# Matching a Helix and a Strand on a Bacterial ABC Transporter

A surface that combines a greasy helix, a cluster of acids and an exposed strand poses three chemical problems at once. A binder must cover the nonpolar patch, answer the negative charge, and satisfy the backbone of the strand. The target here is a bacterial ABC transporter, or possibly one domain of it, and the binder is a minibinder of 69 residues.

Target sequence: MQYQLVLQVPADSLEGFDALLEFEDRLISELAGAGDVDGHDFGSGEINFFIITANPNLAFERCVDLLSHVGLLHHVVAAYRSLNSDEYSVVWPKTFHGEFNVA

Starting binder sequence: MKFLRYRIRRPRYDYDEDTGEPVKRYVLVFVVEDEDGNVVEREYIFNEDTKEELKEYVRYVEEYLDENQ

Predicted starting complex, target first:
Amino acid sequence: MQYQLVLQVPADSLEGFDALLEFEDRLISELAGAGDVDGHDFGSGEINFFIITANPNLAFERCVDLLSHVGLLHHVVAAYRSLNSDEYSVVWPKTFHGEFNVA
Amino acid sequence: MKFLRYRIRRPRYDYDEDTGEPVKRYVLVFVVEDEDGNVVEREYIFNEDTKEELKEYVRYVEEYLDENQ
Repeated sequence: MQYQLVLQVPADSLEGFDALLEFEDRLISELAGAGDVDGHDFGSGEINFFIITANPNLAFERCVDLLSHVGLLHHVVAAYRSLNSDEYSVVWPKTFHGEFNVA
Repeated sequence: MKFLRYRIRRPRYDYDEDTGEPVKRYVLVFVVEDEDGNVVEREYIFNEDTKEELKEYVRYVEEYLDENQ
């Protein structure tokens, strides 16, 4: 079964498009077959990175060191959905409250 | 015309039709609102050779979004 994992960060978390693409390339390397980076979107004050994976929890675990290294771990919201569903389940942060949406 | 957001798609199964070799492409999608209020998408395809053009298109949209937020 395939899922979409979303890593959502504030739009000002990465300084410019070059930094955004570099981070996305690093995501590809960190995932190393645990998921495929599908791309990102930008708007409404947010950046969403999309990862297609059979195991969203494992895929997120692969991203933790990178997110921590670049200072985003405490700003990111990570959530996933089945490709057959519009409903997201939040993986991180554990204190997340409210609805997770991708605009 | 009003720019709303952009998306970059990274096709993972994209191959050169002549050589059969994997190619790295970037599909830029602008999401815009036309003068009638309809939300439409415009799609542009780039590769590693045209990556600088991609960056210029995105920079223009980012400047627009920053000025109009």

On the target, F17, L20 and L21 supply the nonpolar helical surface, with D18, E24 and D25 close by in sequence. The strand from V37 to G43 adds H40, F42 and the acids D38 and D41. The starting binder met this strand with its own first strand, where Y6, I8 and R10 made backbone hydrogen bonds to target F42, H40 and D38. Its helix lay against F17 and F42.

Both the complexes and the binding outcomes described below were computed from models; none was measured. In each round, mutations were made to the best design so far, the parent.

## I8Q with K51W

The variant carrying I8Q and K51W was predicted to bind the target less tightly than the parent, which was kept. In the parent, I8 on the first strand packed against target F17 and H40 and shared a backbone hydrogen bond with H40. K51, on the helix, made only slight contact with L21. Neither new side chain could be placed reliably in the model. Glutamine is polar where isoleucine was greasy, which may have suited F17 poorly, but the two mutations were not separated.

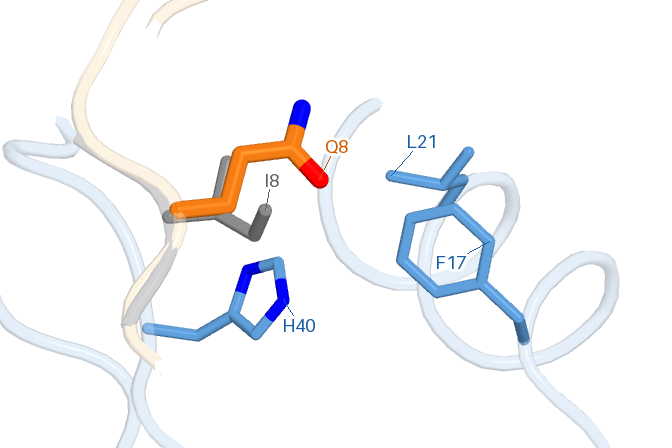
I8Q is shown with the old side chain in gray, the new one in orange, and target residues F17, L21 and H40 in blue. Dashes in these pictures mark polar contacts in a single prediction; only those that persist from model to model count as bonds in the text.

## Y6F

The predicted effect of Y6F on binding was strongly unfavorable, and the parent stayed in place. Y6 sat on the first strand, packed against target F17, H40 and F42, with a backbone hydrogen bond to F42. Phenylalanine keeps the aromatic ring and removes only the hydroxyl, so the loss probably reflects the missing polar group. The parent's contacts showed no hydrogen bond from that group, however, and the position of F6 was uncertain, so the size of the effect remains unexplained.

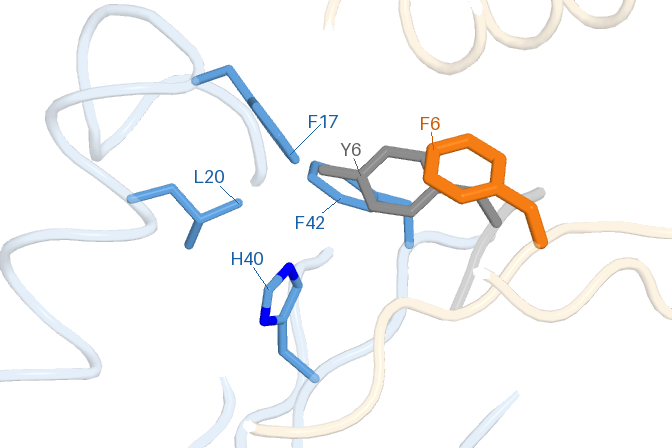
Y6F is shown beside target residues F17, L20, H40 and F42.

## R10N with E62Y

The interface formed with R10N and E62Y was predicted to be far better than the parent's, and both mutations were carried forward. R10, in a loop, had formed salt bridges with target E24 and D25. N10 gave those up, but its side chain hydrogen-bonded to the backbone of V37, and its own backbone kept the bond to D38. On the helix, E62 had packed only against F42, while Y62 reached G16, F17, L20 and F42. An aromatic side chain probably suits this nonpolar patch better than a charged one. Binder R59 also gained a salt bridge with target D18. The gain belongs to the pair, since neither mutation was tested alone.

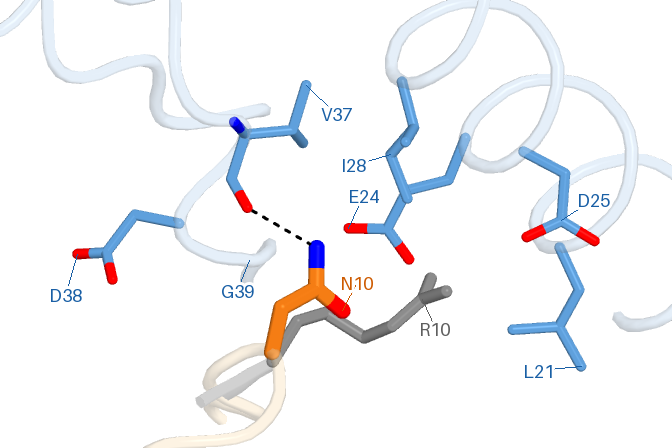
R10N is shown with target residues L21, E24, D25, I28, V37, D38 and G39.

## R59Y

The R59Y variant was predicted to bind less tightly than the parent, so R59 was retained. This helix residue packed on target F17 and paired its positive charge with D18. Y59 still touched both residues and made a hydrogen bond to D18, but the salt bridge was gone. Losing a positive charge beside an acid is the likeliest reason for the decline. Y62 also lost its contact with L20.

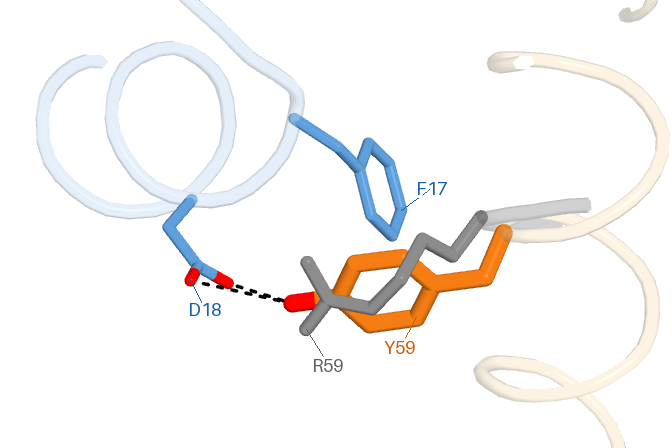
R59Y is shown against target residues F17 and D18.

## R59T

For R59T, the expected effect on binding was strongly unfavorable, and the parent was again retained. The short, uncharged threonine kept no lasting contact with the target, so both the packing on F17 and the salt bridge with D18 disappeared. Tyrosine at the same position had preserved some of each interaction and was predicted to cost less. That comparison suggests that reach matters here as well as charge.

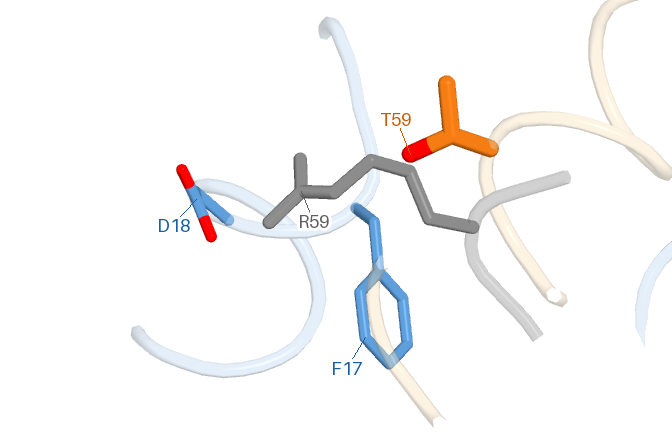
R59T is shown near target residues F17 and D18.

## Y6L with Y62H

The combination of Y6L and Y62H was predicted to give a far worse interface than the parent's, and it was dropped. By this stage the Y6 side chain hydrogen-bonded to target H40, in addition to packing on H40 and F42. Y62 covered G16, F17, L20 and F42. Neither replacement settled into a dependable position. Leucine cannot make the hydrogen bond to H40, which may account for part of the loss, though the share due to each mutation is unknown.

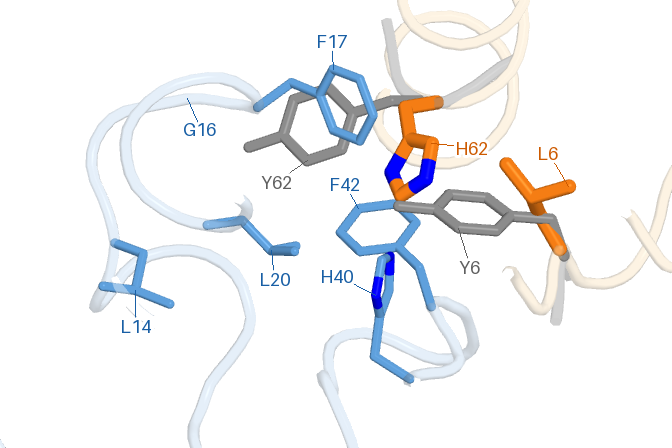
Y6L and Y62H are shown with target residues L14, G16, F17, L20, H40 and F42.

## I8Q with R59I and Y62V

This triple variant was predicted to bind the target far less tightly than the parent, which remained unchanged. I8 was now packing on target H40 alone while keeping its backbone hydrogen bond there. R59 held its salt bridge with D18, and Y62 spread over F17, L20 and F42. None of the three new side chains had a trustworthy placement. Isoleucine cannot replace the charge of R59, a probable contributor, but the mutations cannot be ranked against one another.

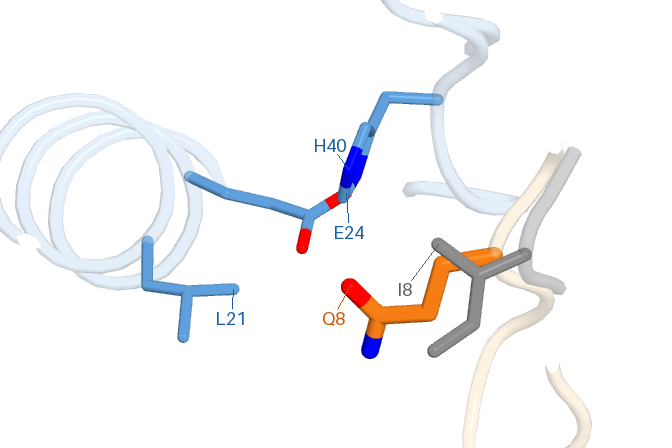
I8Q is shown with target residues L21, E24 and H40.

## R5E with R59H and Y62L

The modeled effect of R5E, R59H and Y62L together was strongly unfavorable, and the parent stood. R5, on the first strand, formed a salt bridge with target D41, packed on F42, G43 and A103, and hydrogen-bonded to S44 and to the backbone of G43. E5 kept only faint contact with F42, G43 and A103. Placing a negative charge near D41 was probably harmful. H59 kept the packing on F17 but not the salt bridge with D18, and L62 lost its hold on the target altogether. The individual costs cannot be separated.

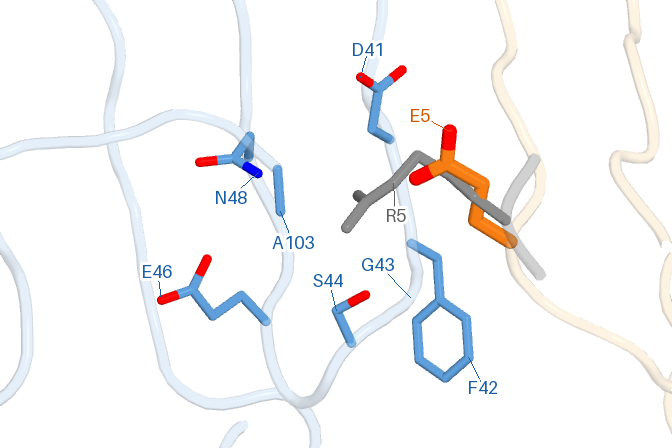
R5E is shown with target residues D41, F42, G43, S44, E46, N48 and A103.

## D66K

The interface with D66K was predicted to be better than the parent's, and K66 was carried forward. D66, near the end of the helix, had made only marginal contact with target F42. K66 packed on F42 and extended a side-chain hydrogen bond to the backbone of A11. This was a single mutation, so the predicted gain can be assigned to it. The new hydrogen bond is a plausible source.

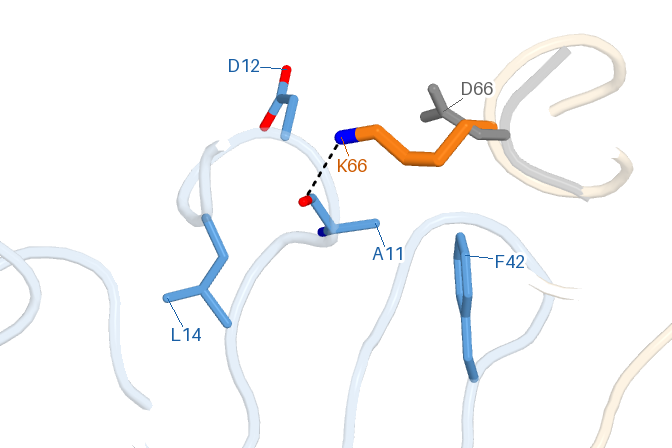
D66K is shown with target residues A11, D12, L14 and F42.

## Y6M with N10L

The variant with Y6M and N10L was predicted to bind far less tightly than the parent, which was kept. M6 retained the backbone hydrogen bond to target F42 but lost the side chain's packing and its hydrogen bond to H40. L10 touched more of the target than N10 had, packing on E24, I28, V37, D38 and G39, yet it gave up the hydrogen bond to the backbone of V37. The extra nonpolar contact evidently did not make up for what the pair lost, perhaps because both mutations removed polar groups.

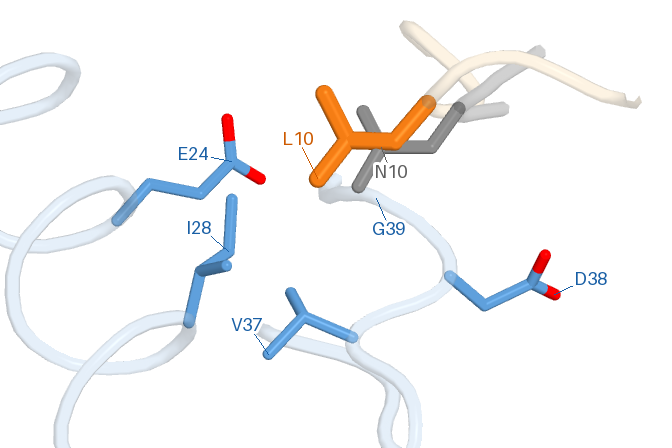
N10L is shown with target residues E24, I28, V37, D38 and G39.

## I8L with V40I and Y60P

The combined effect of I8L, V40I and Y60P on binding was predicted to be strongly favorable, and all three became part of the parent. L8 kept the contacts of I8, packing on target H40 and sharing a backbone hydrogen bond with it. Positions 40, on the fourth strand, and 60, on the helix, touched no target residue before or after. Elsewhere, N10 gained a hydrogen bond to E24, and K55 packed on F17 and L21. These shifts are modest beside the size of the predicted gain, and no single mutation can be credited.

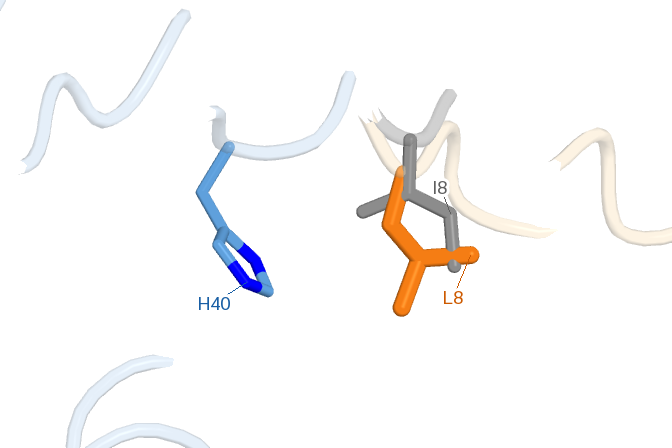
I8L is shown beside target residue H40.

## L54I with E67A

The L54I and E67A interface was predicted to be worse than the parent's, and neither mutation was kept. Both positions lie on the binder's helix, and neither had a steady contact with the target before or after. No other contact changed, so the interface offers no explanation.

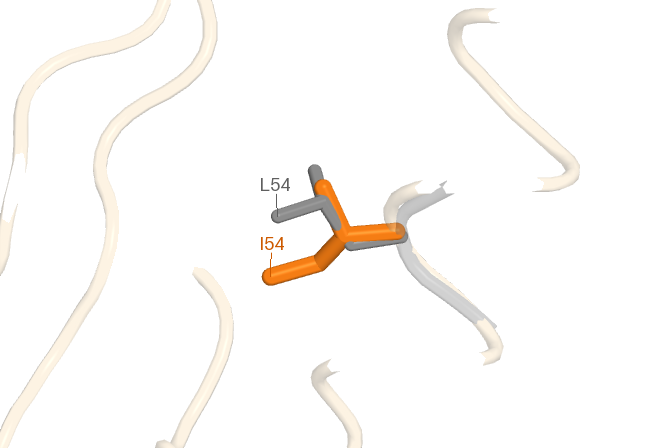
L54I is shown at a helix position with no target residue close enough to be drawn.

## D18E with T50P and L65I

The variant with D18E, T50P and L65I was predicted to bind far less tightly than the parent, so it was set aside. Binder D18 and T50 are loop residues away from the target. L65, on the helix, packed on target F42, and I65 did the same. Y62 lost L20, K66 lost its hydrogen bond to the backbone of L14, and Q69 lost G45. Which mutation caused the decline is unclear.

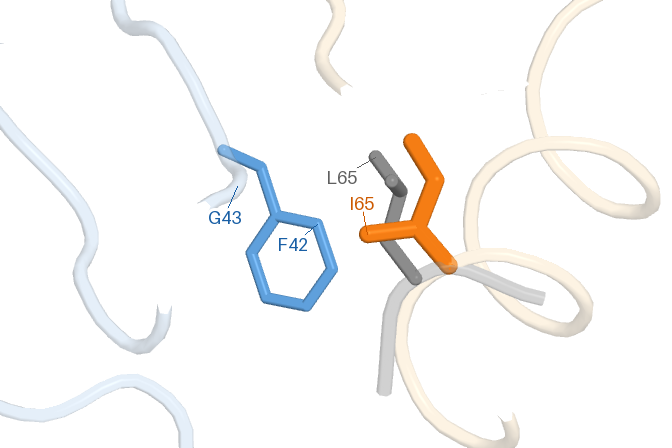
L65I is shown with target residues F42 and G43.

## V27K

V27K was predicted to have no appreciable effect on binding, and the parent was left as it was. Position 27, on the third strand, had no steady target contact as either valine or lysine. R5 gained a hydrogen bond to target S44, without any predicted benefit.

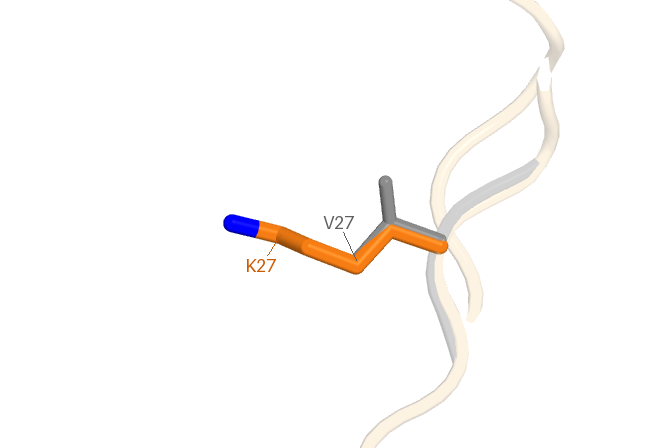
V27K is shown on the third strand, with no target residue close enough to be drawn.

## V39I with L65I

With V39I and L65I, the interface was predicted to be about equal to the parent's, which was retained. Position 39 did not touch the target, and I65 still packed on F42. Y62 again lost L20 and K66 its bond to the backbone of L14, so those losses alone are a poor explanation for the decline seen when L65I accompanied D18E and T50P.

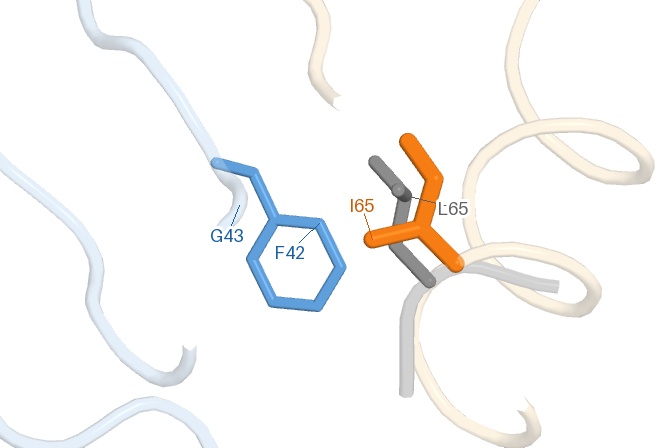
L65I, from the pair with V39I, is shown with target residues F42 and G43.

## R7E with R59T and Y62A

The R7E, R59T and Y62A variant was predicted to bind far less tightly than the parent and was not adopted. E7 still packed on target D41, but it set one negative charge against another. T59 lost F17 and D18, while A62 kept only a trace of contact with F42. The salt bridges from R5 to D41 and from R9 to D38 also vanished. Lost charge pairing is a likely factor, though the three mutations remain entangled.

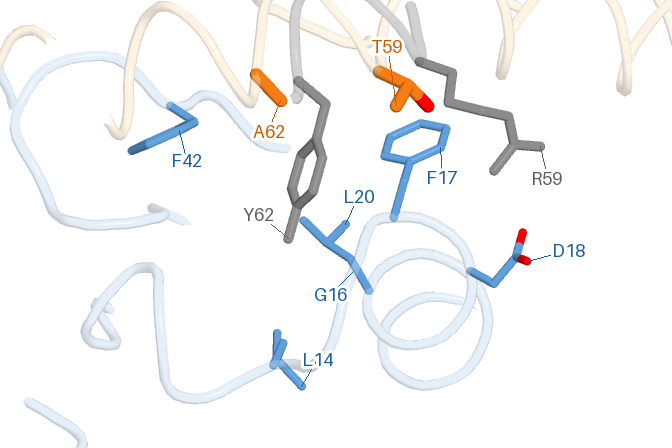
R59T and Y62A are shown with target residues L14, G16, F17, D18, L20 and F42.

## F30L with D49I and L65I

The predicted effect of F30L, D49I and L65I was unfavorable, and the parent was unchanged. Positions 30 and 49 made no steady target contact, and I65 kept its packing on F42. N10 lost its hydrogen bond to target E24, which may have contributed, but the contacts do not show which mutation was responsible.

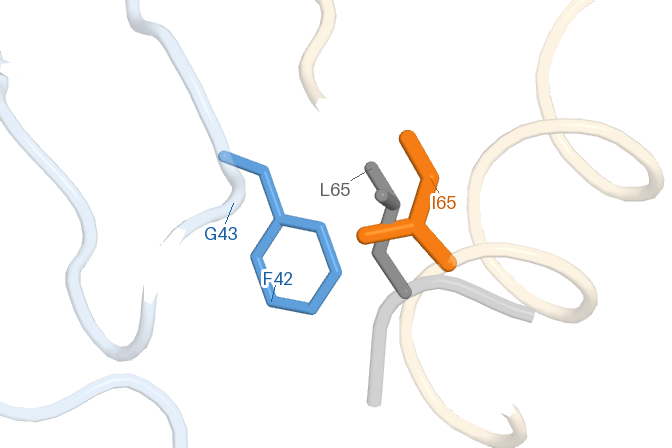
L65I, from the set with F30L and D49I, is shown with target residues F42 and G43.

## The resulting design

The best design overall was the parent that emerged from the round with I8L, V40I and Y60P. It also carried R10N, E62Y and D66K, and was predicted to bind far better than the starting binder.

Final binder sequence: MKFLRYRLRNPRYDYDEDTGEPVKRYVLVFVVEDEDGNVIEREYIFNEDTKEELKEYVRPVYEYLKENQ

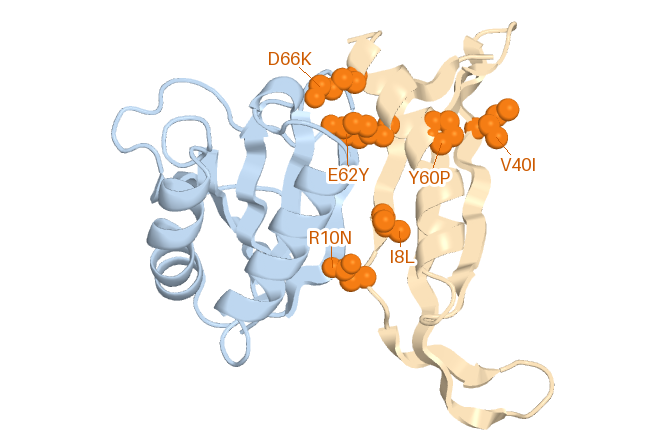
The whole final complex is shown with the target in pale blue, the binder in pale orange, and side chains that differ from the start as orange spheres.

## What this target wants from a binder

The predictions favor a first strand that pairs with the target's backbone at D38, H40 and F42. Position 6 calls for tyrosine: phenylalanine alone was predicted to be much worse, and leucine and methionine appeared only in poor combinations. At position 8, a nonpolar side chain looks preferable to glutamine, though leucine's advantage over isoleucine was never isolated. Asparagine at position 10 belonged to a strongly favorable pair, and the larger contact area of leucine did not rescue its own pair.

On the helix, position 59 wants a long, positively charged side chain that can cover F17 and meet D18. Both single replacements of R59 were predicted to weaken binding. Position 62 appears to want tyrosine against F17, L20 and F42; histidine, valine, leucine and alanine all fell in much worse combinations. Lysine at position 66 has the clearest support of the favorable changes, because it was tested alone. At position 65, isoleucine can evidently be tolerated in place of leucine, since one pair containing it was neutral.

The acids at D18, D38 and D41 favor positive partners, and acidic replacements at positions 5 and 7 are best avoided, although both were tested only in combination. Residues away from the interface also deserve caution: several sets that included them changed the predicted binding without a contact to explain why.